The nanobody covered a largely hydrophobic patch of the FeoA-like domain-containing ferrous iron transporter protein from Methylophaga, made up of strands, neighbouring loops and both ends of the chain. All structures and binding effects described here were computed, and only experiments could confirm them.

Target sequence: MTDSSLACTLWQLQEGKSAFILATNKDINPILDARIQDLGLGIGEQIRCLCKGPFNGTIVIQVGDCIYSLDPSLAKQIQVIALG

Starting nanobody: QVQLVESGGGLVQAGGSLRLSCAASGYTSSIFIYGWFRQAPGKEREGVAAMNAGSGTPLYADSVKGRFTISRDKGKNTVYLQMDSLKPEDTATYYCAAMSRDVYGRTKMHWGQGTQVTVSS

Modelled complex:
Amino acid sequence: MTDSSLACTLWQLQEGKSAFILATNKDINPILDARIQDLGLGIGEQIRCLCKGPFNGTIVIQVGDCIYSLDPSLAKQIQVIALG
Amino acid sequence: QVQLVESGGGLVQAGGSLRLSCAASGYTSSIFIYGWFRQAPGKEREGVAAMNAGSGTPLYADSVKGRFTISRDKGKNTVYLQMDSLKPEDTATYYCAAMSRDVYGRTKMHWGQGTQVTVSS
Repeated sequence: MTDSSLACTLWQLQEGKSAFILATNKDINPILDARIQDLGLGIGEQIRCLCKGPFNGTIVIQVGDCIYSLDPSLAKQIQVIALG
Repeated sequence: QVQLVESGGGLVQAGGSLRLSCAASGYTSSIFIYGWFRQAPGKEREGVAAMNAGSGTPLYADSVKGRFTISRDKGKNTVYLQMDSLKPEDTATYYCAAMSRDVYGRTKMHWGQGTQVTVSS
């Protein structure tokens, strides 16, 4: 199987970069899983990191026409593949 | 279980064009993202273009936006990378990639063998 070393967590996505969602942690809290689905953060969806929040407490992302601020507990549970 | 075969690489002058092809075979219904990556000598492999296999939504690296176009022929399970306005810095081995989900929901990455693209000045 091909190594997925090019993947990172959404929390690690650099400002200004876009990515596709590869996976979410299936063992996460059901409330967090429901929030992921409600935000449209499903497998294969495109997201863009707009900036990091104050004191690196959040990551601000764009999904389609919507902008969300996510904390590390959610963003670290989402794997993405970013392009250079 | 998924096999990818690239073709279409070669030598081209700066400003020229090439079209890469990637034929996918095997259990292709499980693929949800197709991508193109490249690796120049002494550098790490980097993502160039990718697309959602269902919607066709593309994503491009900043360095290739406006010059490269990813596309797919669903009937032939073939993914293309049209490369226009090529620059010497585009010189690299280009790899086709596919991301699939197994029956347990795990994401697997599949790679082709690579095809060389050389852009002379």

Initially, the binder's CDR1 and CDR2 surrounded target F20 and G44, CDR3 lay against target L22, and the framework covered target L6. Each step altered the best design so far, the incumbent, and only improvements were carried forward.

M109→Y, in CDR3, was predicted to strengthen binding and was kept. Methionine had only grazed the target's N-terminus and I81, whereas tyrosine packed against target D3 and L6. The broad ring probably filled this edge better than a flexible chain.

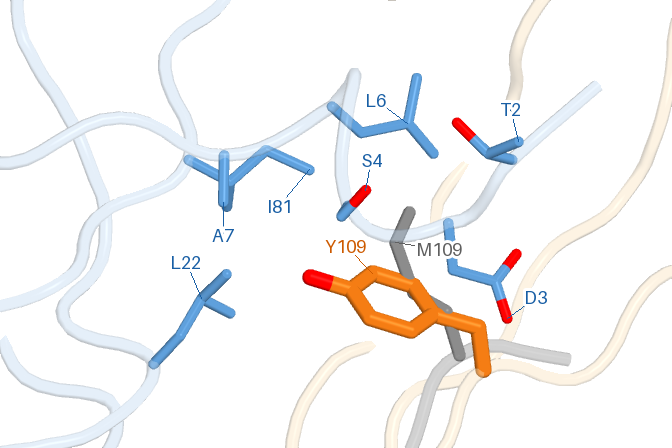
M109→Y near target D3, L6 and L22, with the old side chain gray, the new one orange and target residues blue. Only one of the repeated predictions is pictured each time, with dashes for its possible hydrogen bonds; the text counts only contacts that most of the models share.

T57→L, in CDR2, left predicted binding about the same. Leucine turned a marginal contact with target Q46 into packing, and the backbone of binder P58 hydrogen-bonded to that glutamine, without evident benefit.

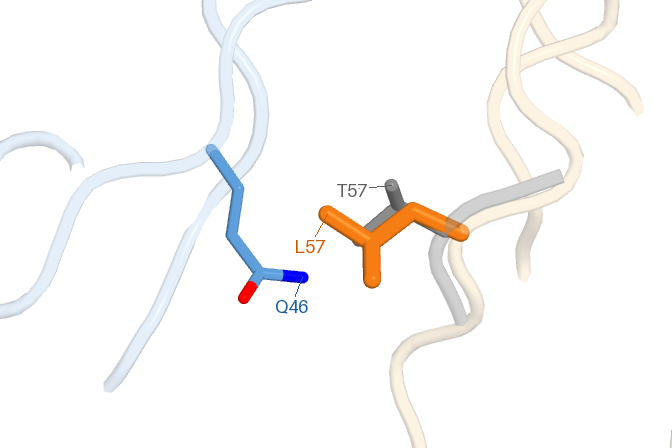
T57→L beside target Q46.

With P58→K in CDR2 and R106→Y in CDR3, the design was predicted to bind better and became the incumbent. Neither position engaged the target firmly before or after. Elsewhere, binder G47 gained a backbone hydrogen bond to target G84, and binder N52 and T57 settled against target F20, while some N-terminal contacts disappeared. The benefit may have been indirect and could not be assigned to either change.

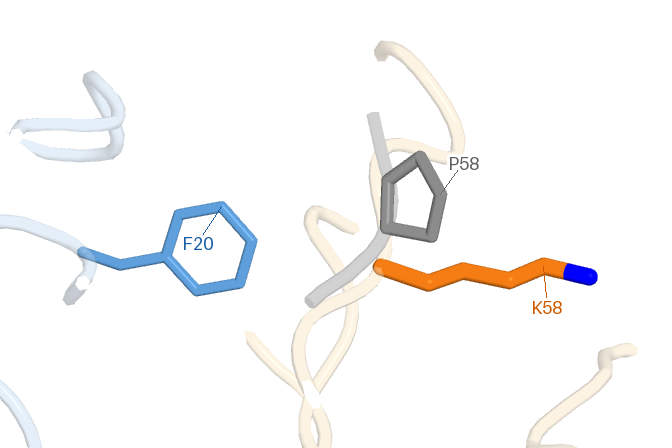
P58→K near target F20.

Together, F32→Y in CDR1 and N52→Q and T57→L in CDR2 were predicted to weaken binding greatly. Tyrosine exchanged packing on target L22 for a hydrogen bond to its backbone, glutamine kept the bond to target G44, and leucine reached target Q46. Binder G47 lost its bond to target G84. Since T57→L had been neutral earlier, suspicion fell on the other two changes.

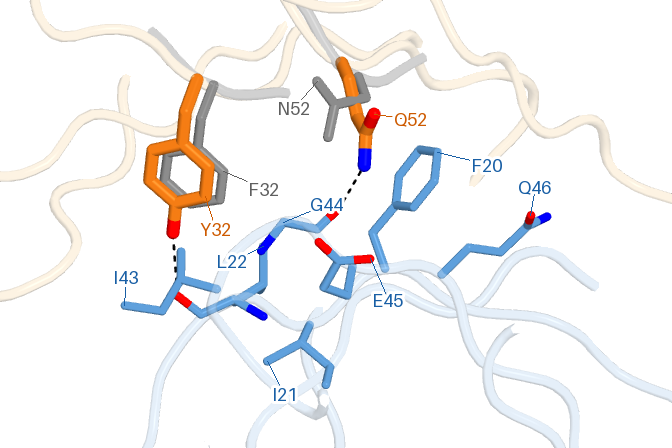
F32→Y and N52→Q with target F20, L22, I43 and G44.

A53→V made no appreciable difference to predicted binding. Neither side chain at this CDR2 position held a consistent contact with the target.

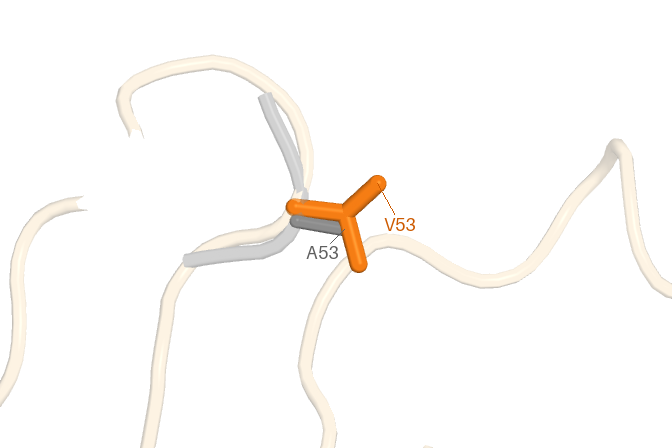
A53→V, with no target residue close enough to draw.

The L59→W variant was predicted to bind far more weakly. This CDR2 leucine had rested against target S18, A19, F20, Q46 and L83, and with tryptophan the complex could not be modelled reliably. The large ring may not have fitted against the strand.

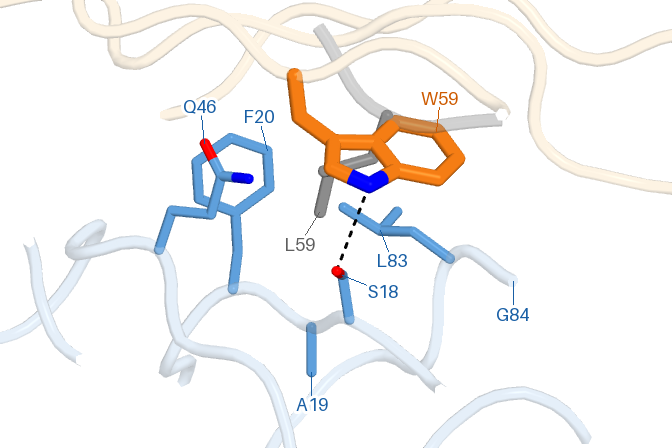
L59→W near target S18, A19, F20, Q46 and L83.

Y109→W was predicted to weaken binding. Tryptophan still met target L22 but exchanged target T2 and L6 for D3 and I81, and binder M99 also lost touch with L6. Poorer coverage of that leucine offered a plausible explanation.

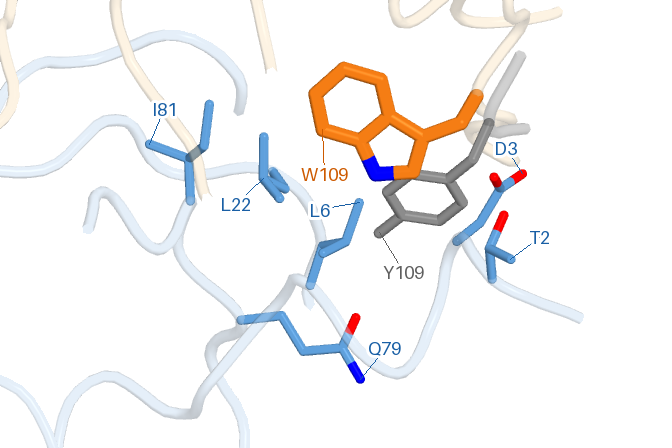
Y109→W among target D3, L6, L22 and I81.

Combining F32→L with Y104→D and T107→I in CDR3 gave a design predicted to bind far worse. Phenylalanine had lain against target L22, I43 and G44, but leucine merely brushed I43. Isoleucine retained packing on target L22 yet lacked the hydroxyl with which threonine had bonded to its backbone. Position 104 remained at the fringe of target K26. Either the lost packing or the lost bond could have mattered.

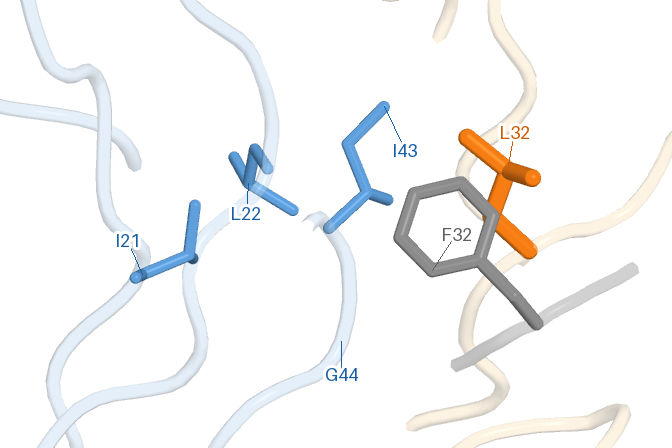
F32→L beside target L22, I43 and G44.

Much weaker binding was predicted for N52→D, L59→I and Y106→L together. No dependable placement emerged, so the new contacts were unknown. Aspartate cannot donate a hydrogen bond as asparagine can, which may have broken the link to target G44, although this change was not isolated.

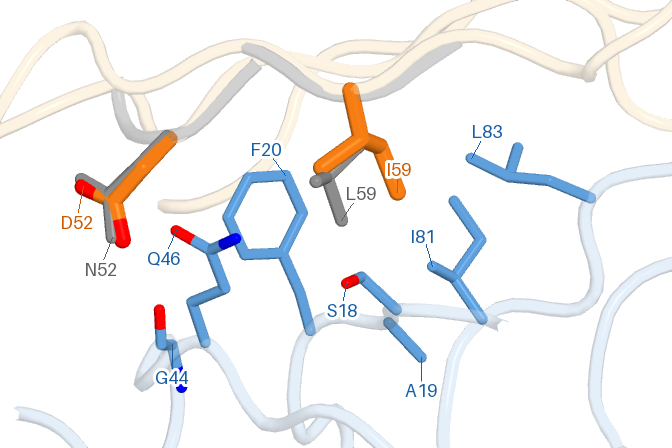
L59→I and N52→D laid onto the earlier design's pose, near target F20, G44 and Q46.

N52→S, M99→V and Y109→M were jointly predicted to weaken binding sharply. Serine stayed against target F20 but lost the bond to target G44. In CDR3, valine kept target L22 while losing L6 and I81, and methionine gave up tyrosine's packing on target T2, L6 and L22. Both loops thus lost contacts at once.

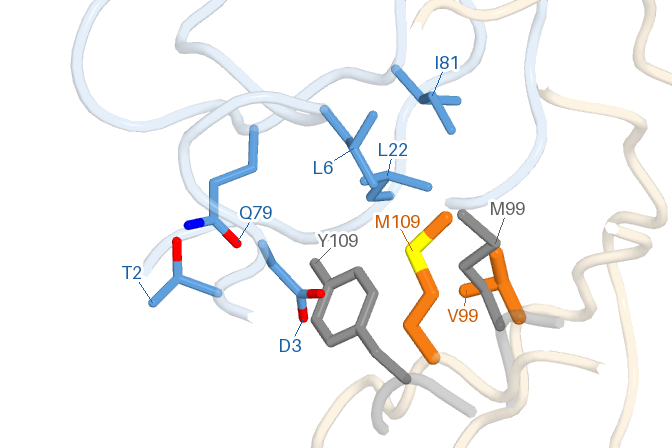
Y109→M and M99→V near target L6, L22 and I81.

After L59→G, predicted binding was essentially unchanged. Leucine's broad packing around target F20 vanished, as did a salt bridge from binder D62 to target K17. New contacts, including a hydrogen bond from the backbone of binder K58 to target Q46, may have compensated. A well-packed side chain was therefore not necessarily an essential one.

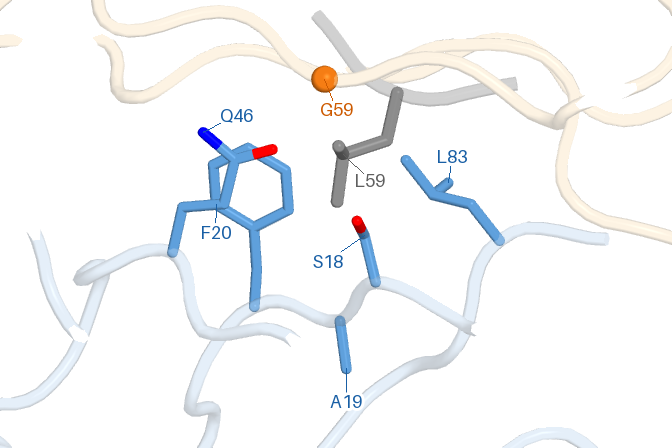
L59→G beside target S18, A19, F20, Q46 and L83.

N52→G was predicted to make the nanobody bind far more weakly. Glycine lost the hydrogen bond to target G44 and most of the contact with target F20, while the framework let go of target G84. This single change suggested that the asparagine helped seat the wider interface.

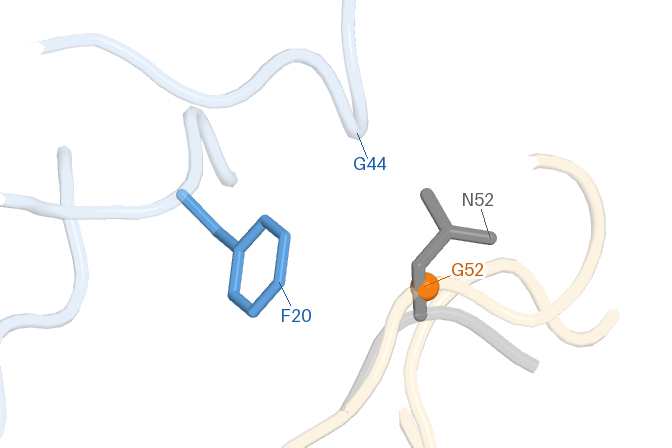
N52→G with target F20 and G44.

The design carrying T57→V and Y109→M was predicted to bind worse. Valine added contact with target Q46, but methionine lay against target T2 and D3, leaving L6 and L22. This agreed with the earlier preference for tyrosine.

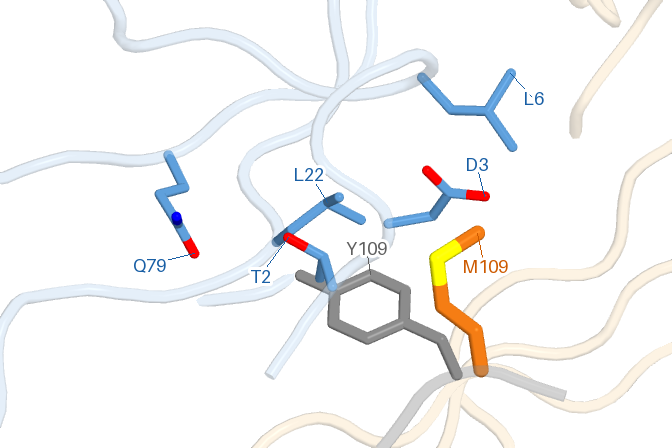
Y109→M near target T2, D3, L6 and L22.

Pairing N52→F with T57→S was predicted to weaken binding severely, and the resulting pose was uncertain. Both original residues had touched target F20. Phenylalanine added bulk and could not reproduce the side-chain bond to target G44, a likely but unproven cause.

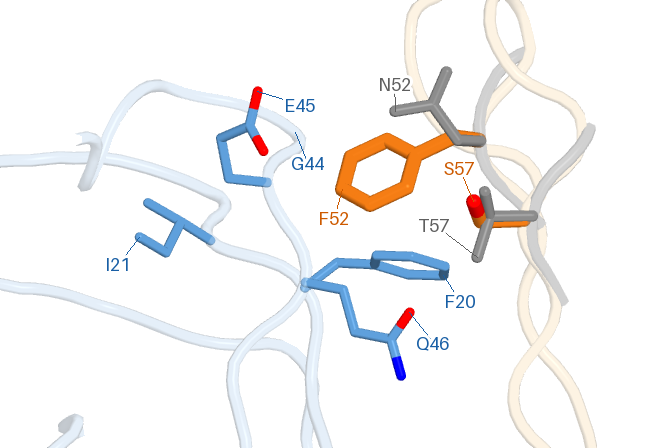
N52→F and T57→S laid onto the earlier design's pose, near target F20, G44 and Q46.

With L59→I and Y109→L, the nanobody was predicted to bind much worse. Isoleucine preserved the partners of position 59, whereas leucine at 109 kept target L6 but traded T2 and L22 for D3. The backbone bond to target G84 moved from binder G47 to D62. Loss of the ring or isoleucine's different branching may have contributed.

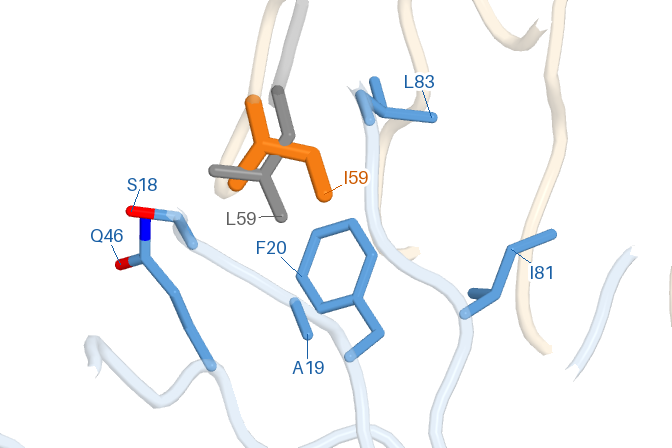
L59→I against target S18, A19, F20, Q46 and L83.

Far weaker binding was predicted when I33→N in CDR1 accompanied T107→F. The variant could not be positioned with confidence. The first change put a polar group where isoleucine had met target F20, and the second removed the hydroxyl bonded to target L22, so either could have been responsible.

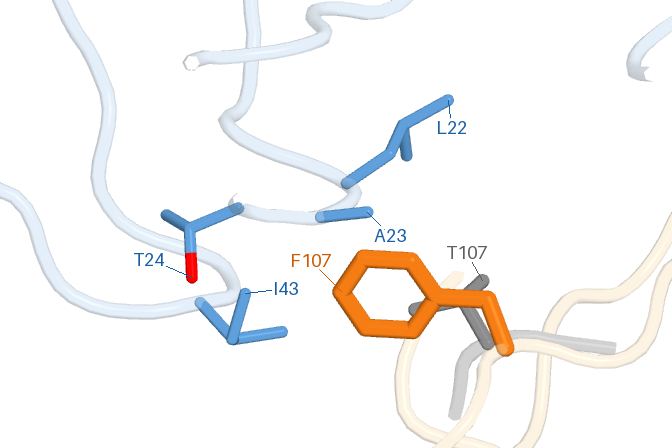
T107→F laid onto the earlier design's pose, near target L22, A23 and I43.

The CDR3 changes M99→A, R101→A and K108→F produced a design predicted to bind more tightly, which became the incumbent. The alanines surrendered packing on target L6, L22, I81 and I43, and position 108 still had no stable partner. However, a positive charge near target K26 was removed, and binder Y109 gained a hydrogen bond to target Q79. These gains may have outweighed the lost packing, though no single change could be credited.

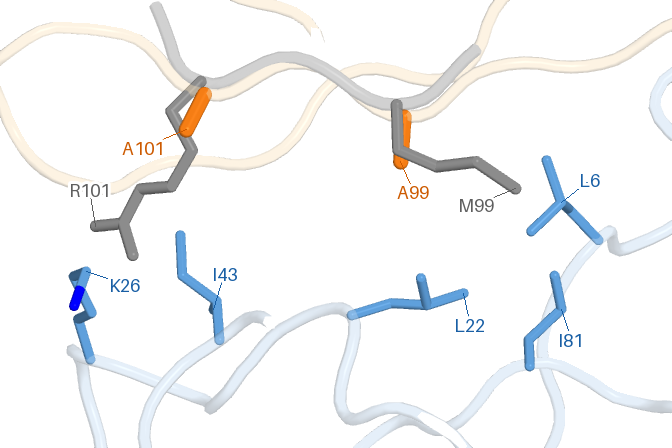
M99→A and R101→A with target L6, L22, K26, I43 and I81.

T57→K, T107→S and Y109→D were together predicted to weaken binding greatly. Lysine added contact with target Q46, but serine lost the bond to target L22, and aspartate retained none of tyrosine's contacts with target L6, L22 and Q79. The binder also shifted on the target. A short, charged side chain at 109 probably suited these leucines poorly.

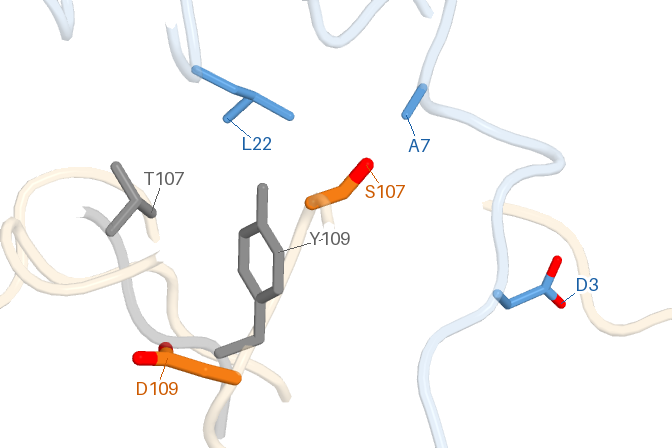
T107→S and Y109→D near target D3, A7 and L22, with the old binder laid onto the new pose.

The best design overall carried P58→K, M99→A, R101→A, R106→Y, K108→F and M109→Y. It was predicted to bind far better than the starting nanobody, with a confidently modelled interface.

Final nanobody: QVQLVESGGGLVQAGGSLRLSCAASGYTSSIFIYGWFRQAPGKEREGVAAMNAGSGTKLYADSVKGRFTISRDKGKNTVYLQMDSLKPEDTATYYCAAASADVYGYTFYHWGQGTQVTVSS

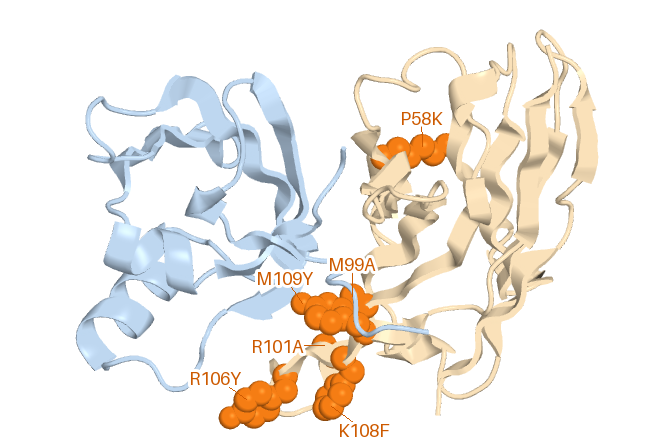
The final complex, with the target pale blue, the binder pale orange and side chains that differ from the start as orange spheres.

The predictions favored hydrophobic coverage of target L6, F20 and L22, secured by well-placed hydrogen bonds. The clearest preferences were for binder N52, a compact amide reaching the backbone of target G44, and binder Y109, whose ring covered target L6 and L22 while bonding to Q79. Combined changes gave less direct support for keeping the binder's aromatic F32, aliphatic I33 and hydrogen-bonding T107, and for avoiding positive charge near target K26. The backbone bond from binder G47 to target G84 was also absent from many designs predicted to bind worse. Binder positions 53 and 57 tolerated the single changes tried, and position 59 accepted glycine. The predictions argued against tryptophan at 59 or 109, and against giving up the amide at 52 or the tyrosine at 109.